Client: My target is a DUF952 domain-containing protein from an Actinomycetota bacterium, possibly just one domain of it. Which site are we considering?

Target: MVEHGSDTILHCFTPEEWAQAEATGVISPPSLEAEGFVHCSTDAQIDGVLERFYADVDEVVVGEVDLHRLTYLAPDSEVRWEAPAHPDGSPNTTAEADQRFPHVYGPIPLAAVTTTRVR

Starting minibinder: VSPAEEVIRLVRRLVRESPPGDYLSIYLAVREALRSFSYEEQEEIYRALRRLARRLKRALRRGEGESEEERRLAERLYTMLTFFFYIYRQP

Predicted structure:
Amino acid sequence: MVEHGSDTILHCFTPEEWAQAEATGVISPPSLEAEGFVHCSTDAQIDGVLERFYADVDEVVVGEVDLHRLTYLAPDSEVRWEAPAHPDGSPNTTAEADQRFPHVYGPIPLAAVTTTRVR
Amino acid sequence: VSPAEEVIRLVRRLVRESPPGDYLSIYLAVREALRSFSYEEQEEIYRALRRLARRLKRALRRGEGESEEERRLAERLYTMLTFFFYIYRQP
Repeated sequence: MVEHGSDTILHCFTPEEWAQAEATGVISPPSLEAEGFVHCSTDAQIDGVLERFYADVDEVVVGEVDLHRLTYLAPDSEVRWEAPAHPDGSPNTTAEADQRFPHVYGPIPLAAVTTTRVR
Repeated sequence: VSPAEEVIRLVRRLVRESPPGDYLSIYLAVREALRSFSYEEQEEIYRALRRLARRLKRALRRGEGESEEERRLAERLYTMLTFFFYIYRQP
């Protein structure tokens, strides 16, 4: 397992997702219902995610989630460092197959987000 | 009919037939349909869906659309496609 020296992870919001999080106080994107977890990234991973999945989205909000706050505020929302998977269940054979991404198995309180930036 | 055209037709039909906001059910149906395609075909479908979303976004920003009903359906389709992109193959 690759050691991560940061106490933060990043979540990308579309403007619509950000507005919903502000209104409800909780990060609960569609992936939580569809896949069981919230997709997050490290600083090293975020540019690739933005380029591949958010190139067509104006004003992506990148939120820094403080892991200590997350653990305190939502102890049941476990962070797991997992290899990505394809919808058909096949192994990922791209460059990403050697990486682990932080997946949060539960909603994330917005109070755990310490900094946001528009990208 | 290409794989991308087949999936686009499926998404359009499901958006028209489903209750407003029922995007998870549509996502799951599209995900199941994608399982019959190769990895490369799924990538082609993904790119075609992104191109469709860009066209819809531009049309909606310009107020294009023949009727209010058609514009509402375009908005729902665009929203469904952005929902799909949040999940599909994200790491």

Consultant: A surface formed mainly by loops and helices, where the starting binder has no reliable placement. All structures and outcomes here are computed, with no experimental confirmation.

Client: What does the replacement Q90D do in the binder's tail?

Consultant: Gln90 has no dependable target partner, and the change is predicted to be neutral. Aspartate finds none either, so the starting sequence remains the current lead.

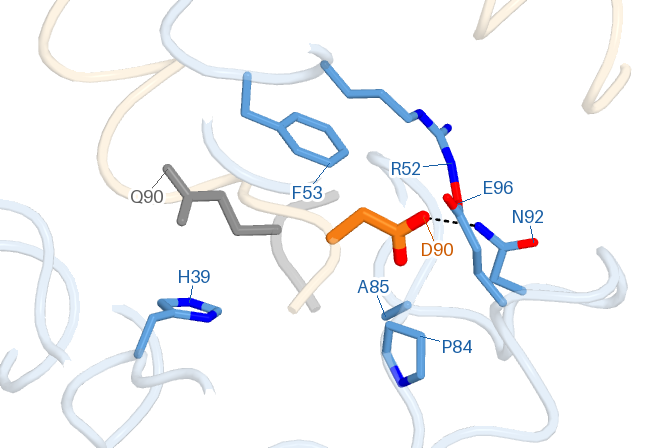
Q90D near the target's His39, Arg52 and Phe53, with the old side chain gray, the new one orange and target residues blue. Each close-up shows one of several predicted models, with close polar atoms joined by dashes; a bond that most other predictions lack is treated as absent in the text.

Client: How about R35I, K57Y and I87L, in the second, third and fourth helices?

Consultant: None of the original residues has an established contact. This design comes out behind in the prediction and is dropped. Its placement stays uncertain, leaving the loss unexplained.

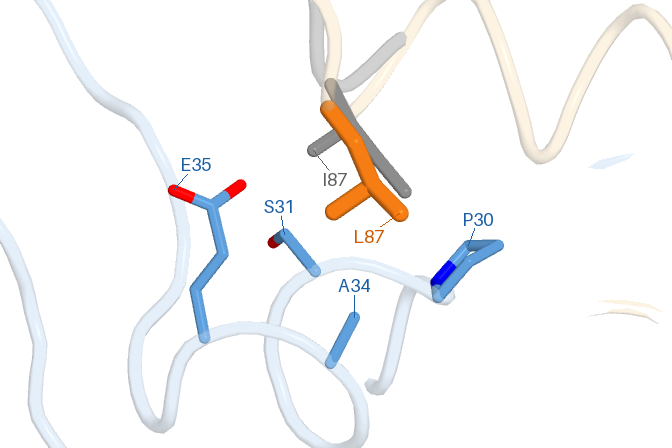
I87L with the target's Pro30, Ser31, Ala34 and Glu35.

Client: And R54L, in the third helix?

Consultant: Arg54 has no known partner. Leucine is predicted to be tolerated, but trading charge for a hydrocarbon side chain anchors nothing.

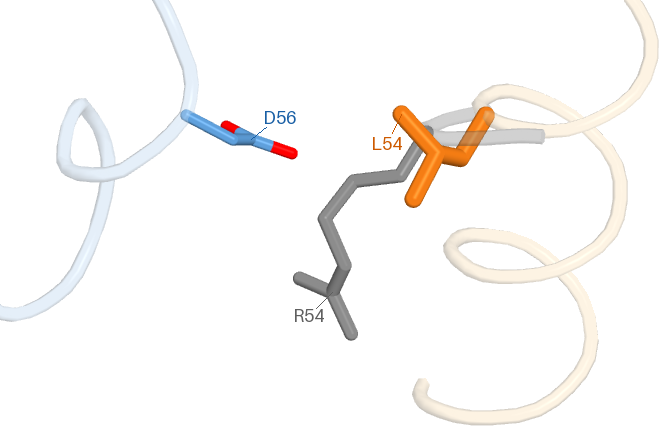
R54L beside the target's Asp56.

Client: What if it is R54N instead?

Consultant: Replacing the same unassigned arginine leaves the modelled interface about level. Asparagine grazes the target's Asp56, probably too lightly to matter.

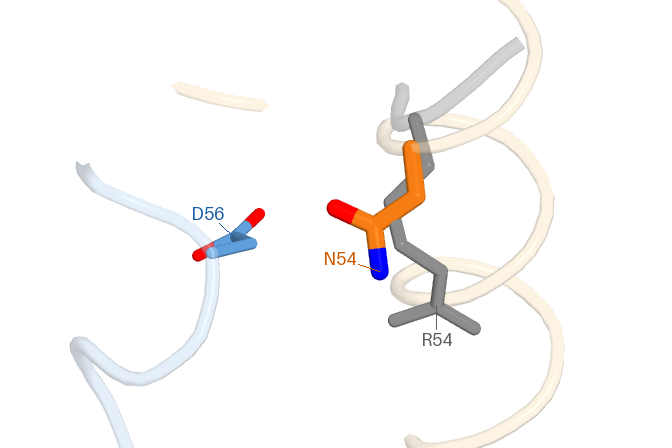
R54N beside the target's Asp56.

Client: What about R35G, R50Q, R54I and Y88T together?

Consultant: These three helical arginines and the tail tyrosine lack trustworthy contacts. The combination is predicted to be neutral. Despite shedding considerable positive charge, the binder still has no settled position.

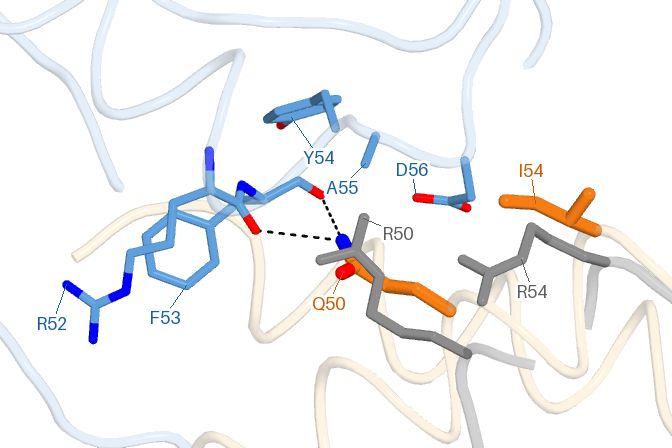
R50Q and R54I with the target's stretch from Arg52 to Asp56.

Client: Does Q90K change anything?

Consultant: Gln90 is still without a clear partner, and lysine is predicted to be tolerated. It forms no reliable contact, so neither charge at this position secures the tail.

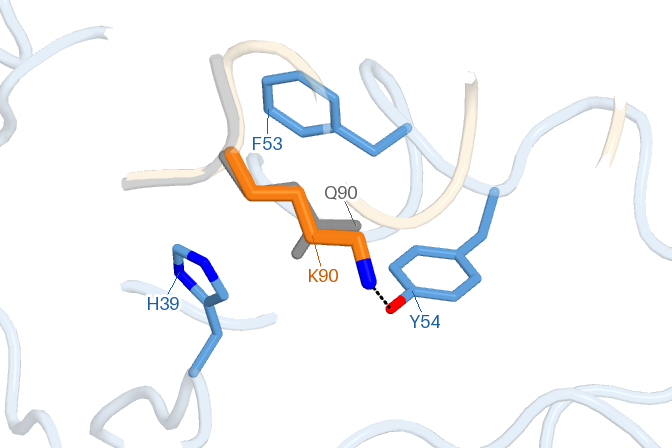
Q90K with the target's His39, Phe53 and Tyr54.

Client: What follows from Y27R, Y39Q, T79A and P91I?

Consultant: They alter three helices and the chain's end, where no contacts can be assigned. The modelled interface deteriorates. With the pose still unresolved, no single replacement can be blamed.

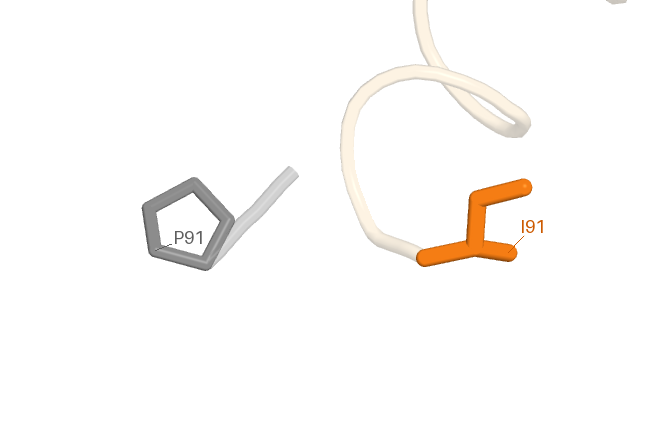
P91I, with the old binder laid onto the new pose and no target residue close enough to draw.

Client: And I87P, at the end of the fourth helix?

Consultant: Ile87 has no definite contact yet. The prediction comes out about even. Proline brushes the target's Thr14, His39 and Tyr54, apparently giving little grip, and the design is set aside.

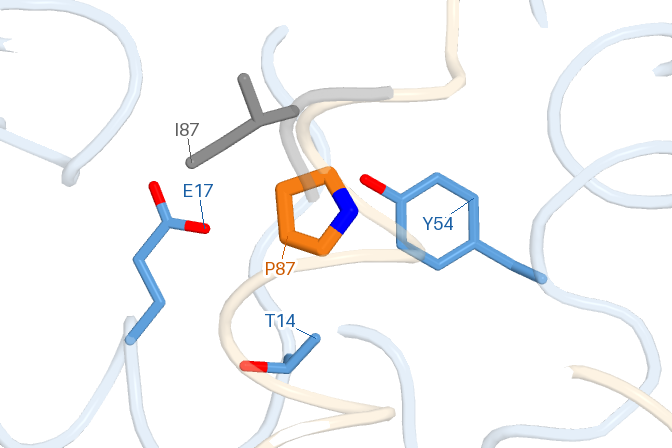
I87P near the target's Thr14, Glu17 and Tyr54, with the old binder laid onto the new pose.

Client: How do L24M and R31N in the second helix fare with Y86F in the fourth?

Consultant: What the old residues touch is uncertain. The set is predicted to be neutral, and no credible contacts emerge.

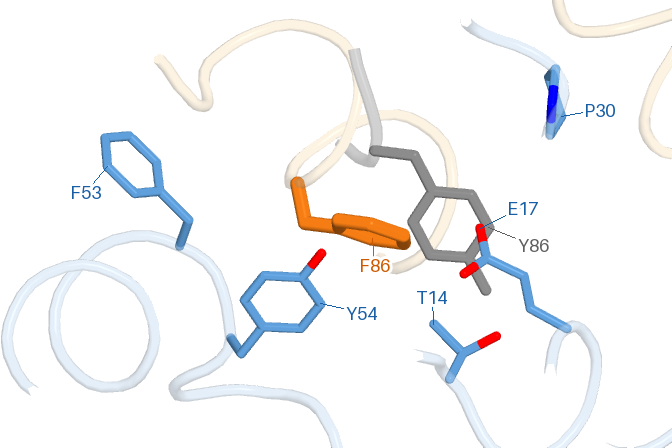
Y86F with the target's Thr14, Pro30, Phe53 and Tyr54.

Client: What about L24V, Q42V, Y46R and P91Q?

Consultant: These helical residues and the terminal proline have no firm partners. Together the replacements are predicted to be deleterious. Valine favors helices less than leucine or glutamine, which might contribute, but there is no reliable pose to consult.

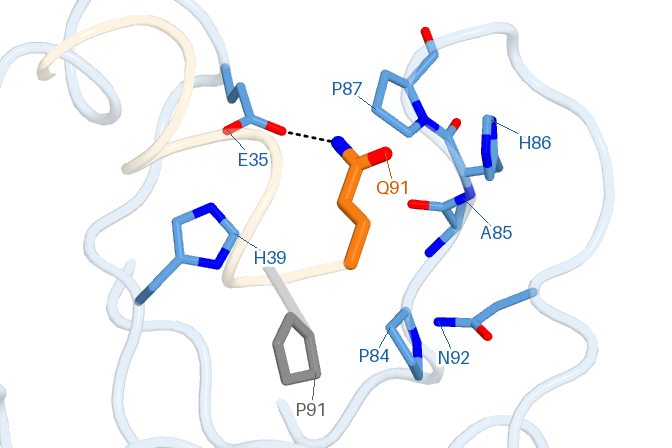
P91Q with the target's His39, Pro84, His86 and Pro87.

Client: And R35G, K57R and P91L?

Consultant: Arg35, Lys57 and Pro91 likewise have no assignable contacts. The combination is predicted to be damaging. The binder remains unplaced, so the cause is unclear.

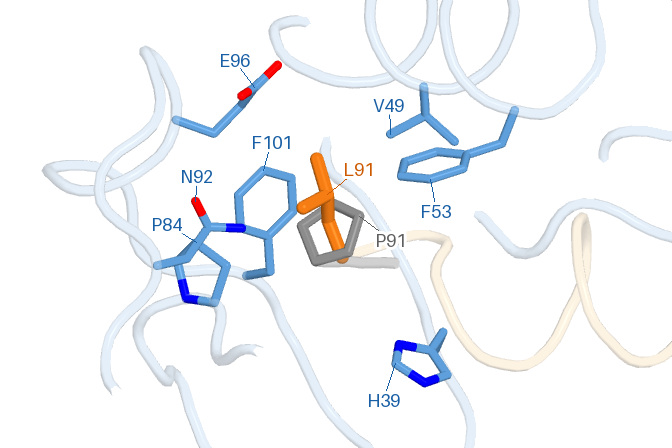
P91L with the target's Val49, Phe53 and Phe101.

Client: What does K57Q do alone?

Consultant: Lys57 has no secure partner, and the modelled interface holds steady. Removing its charge produces no convincing pose.

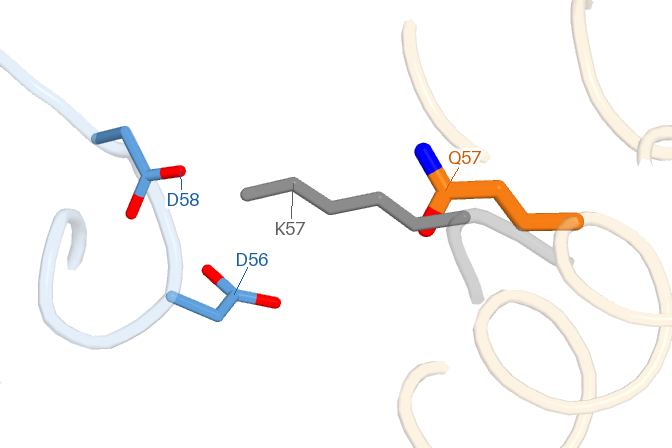
K57Q near the target's Asp56 and Asp58.

Client: How about Y27W and R50M, with Y88W and Q90S in the tail?

Consultant: None of the four starts with a defined contact. The design is predicted to be neutral. Even two large tryptophan rings fail to locate the binder, and the starting sequence stays the current lead.

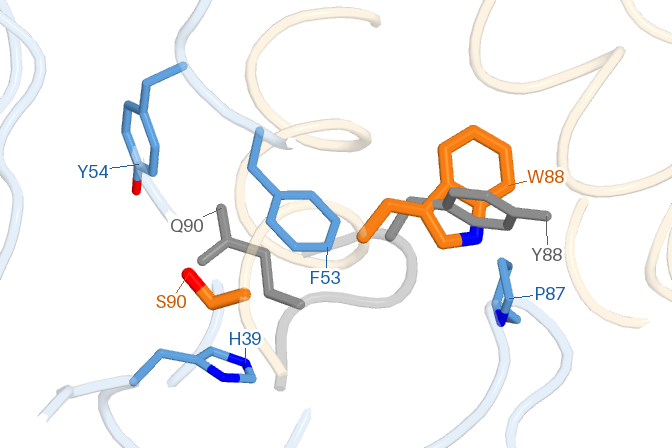
Q90S and Y88W with the target's His39, Phe53, Tyr54 and Pro87.

Client: What happens with Y86I, R89A and P91Y?

Consultant: Tyr86, Arg89 and Pro91, around the binder's tail, have no dependable partners. This design comes out ahead in the prediction and becomes the current lead. Ile86 rests against the target's Phe53, which Ala89 just reaches. Tyr91 nestles against the target's Val49, Phe53 and Phe101, while its backbone hydrogen-bonds to His103.

An aromatic ring plausibly anchors the tail on this hydrophobic patch. Isoleucine, glutamine and leucine at 91 bring no such pose, but each comes with different companions, so tyrosine cannot take sole credit.

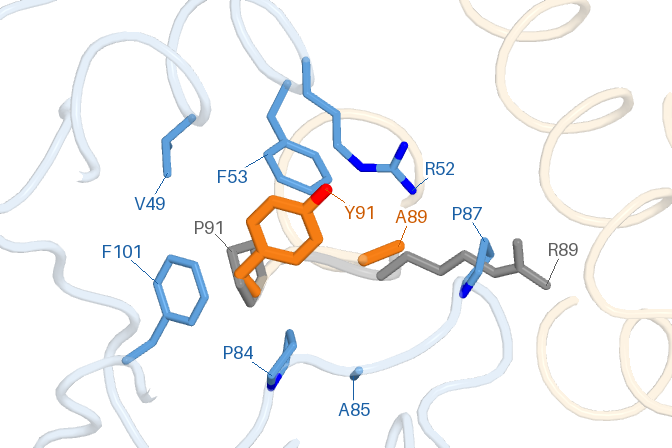
P91Y and R89A with the target's Val49, Phe53 and Phe101.

Client: From there, what does Y39H do in the third helix?

Consultant: Tyr39 lies against the target's His86 and hydrogen-bonds to its Ser90. Histidine is predicted to be tolerated. It keeps both interactions and adds hydrogen bonds to the target's His86 and Asp88. Either polar ring seems adequate, perhaps because exposed hydrogen bonds compete with water. Tyr39 stays.

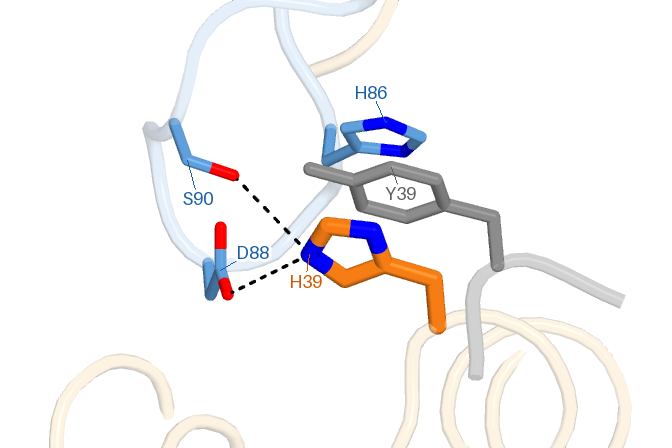
Y39H with the target's His86, Asp88 and Ser90.

Client: And Y46F, Y78K, F83Y and Y88W together?

Consultant: In the third helix, Tyr46 leans on the target's Arg52 and Phe53 and hydrogen-bonds to the Arg52 backbone. In the fourth, Tyr78 skims the target's Asp56, and Phe83 meets its Thr14 and Glu16. The tail's Tyr88 touches the target's Pro30.

The modelled interface improves greatly, making this the current lead. Phe46 keeps the packing without the hydrogen bond, and Lys78 forms a salt bridge with Asp56. Tyr83 now covers Pro30, while Trp88 contacts the target's Phe53 and Pro87 and hydrogen-bonds to the Pro87 backbone.

Elsewhere, the binder's Tyr27 and Arg31 gain a hydrogen bond and a salt bridge, respectively, with the target's Glu35, and its Phe85 reaches Phe53. Its Arg54 loses a salt bridge to Asp56, and Lys57 a hydrogen bond to that residue's backbone.

The binder appears to reseat, matching positive charges to acids and rings to nonpolar surfaces. No replacement is isolated, and Y88W also appears in an earlier neutral design, so context probably matters.

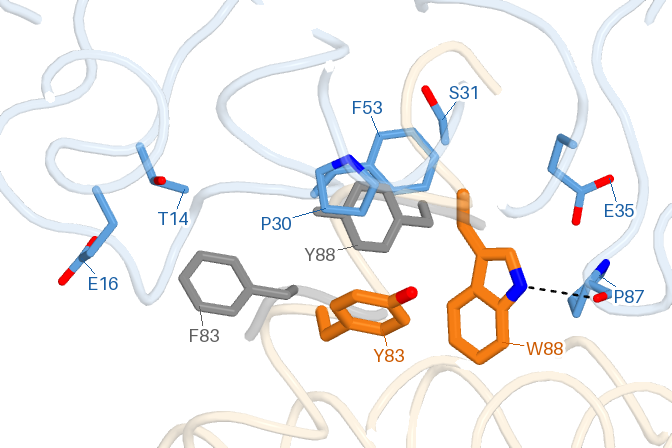
Y88W and F83Y with the target's Thr14, Pro30, Phe53 and Pro87.

Client: What about I86Q, in the fourth helix?

Consultant: Ile86 now sits against the target's Pro30 and Tyr54. The replacement is predicted to be beneficial and joins the current lead. Gln86 retains only Pro30, while the binder's Ile87 gains the target's Ser31. A flexible, polar side chain may fit this spot more comfortably, though the contacts do not establish why.

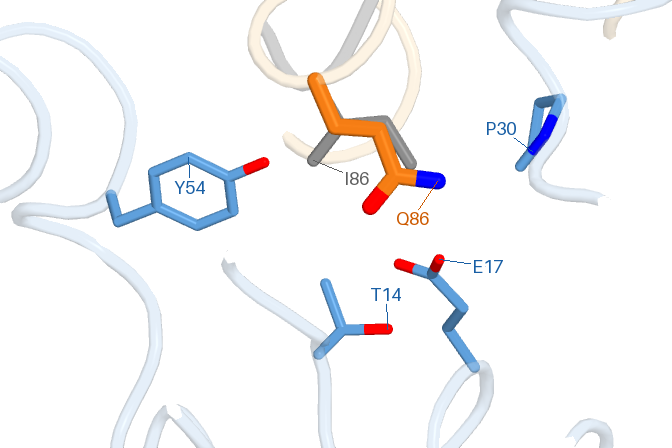
I86Q with the target's Thr14, Glu17, Pro30 and Tyr54.

Client: And R35K, in the second helix?

Consultant: Arg35 rests against the target's Asp88. Lysine is predicted to be neutral, so arginine stays. It preserves that contact, suggesting either long, basic side chain serves. The binder's Ile87 loses Ser31 at no clear cost, which casts doubt on that contact as the explanation for I86Q.

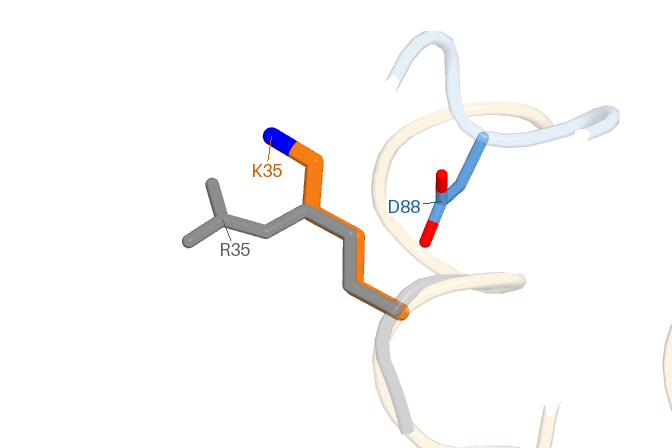
R35K beside the target's Asp88.

Client: Which design is best overall?

Consultant: The one carrying Y46F, Y78K, F83Y, Y86Q, Y88W, R89A and P91Y. It comes out far ahead of the start in the prediction, with a confidently modelled interface.

Final sequence: VSPAEEVIRLVRRLVRESPPGDYLSIYLAVREALRSFSYEEQEEIFRALRRLARRLKRALRRGEGESEEERRLAERLKTMLTYFFQIWAQY

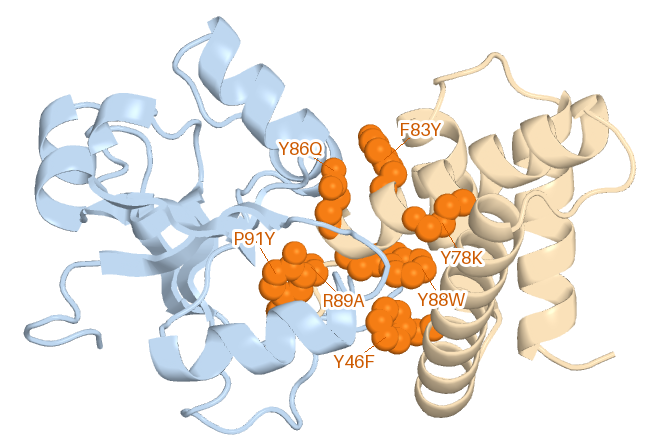
The final complex, with the target pale blue, the binder pale orange and side chains differing from the start as orange spheres.

Client: So what does this target want from a binder?

Consultant: The predictions favor aromatic cover on its nonpolar surfaces. The binder's Phe46, Phe85 and Tyr91 surround the target's Phe53, and Trp88 meets its Pro87. The target's Pro30 takes Tyr83, Gln86 and Ile87, with glutamine preferred to isoleucine at 86.

They also favor complementary charges around those rings. The binder's Arg31 pairs with the target's Glu35, Lys78 with Asp56, Lys57 and Arg61 with Asp58, and Glu43 with Arg52. Polar side chains at binder positions 39 and 42 hydrogen-bond to the target's Ser90 and Asp88, respectively. Most of these roles are inferred from the modelled structure, without individual tests.

Avoid counting on glancing contacts, extra hydrogen bonds at 39, or charge changes on an unanchored binder, since none brings a predicted gain. The losing combinations all lack a reliable pose, so they rule out no individual residue.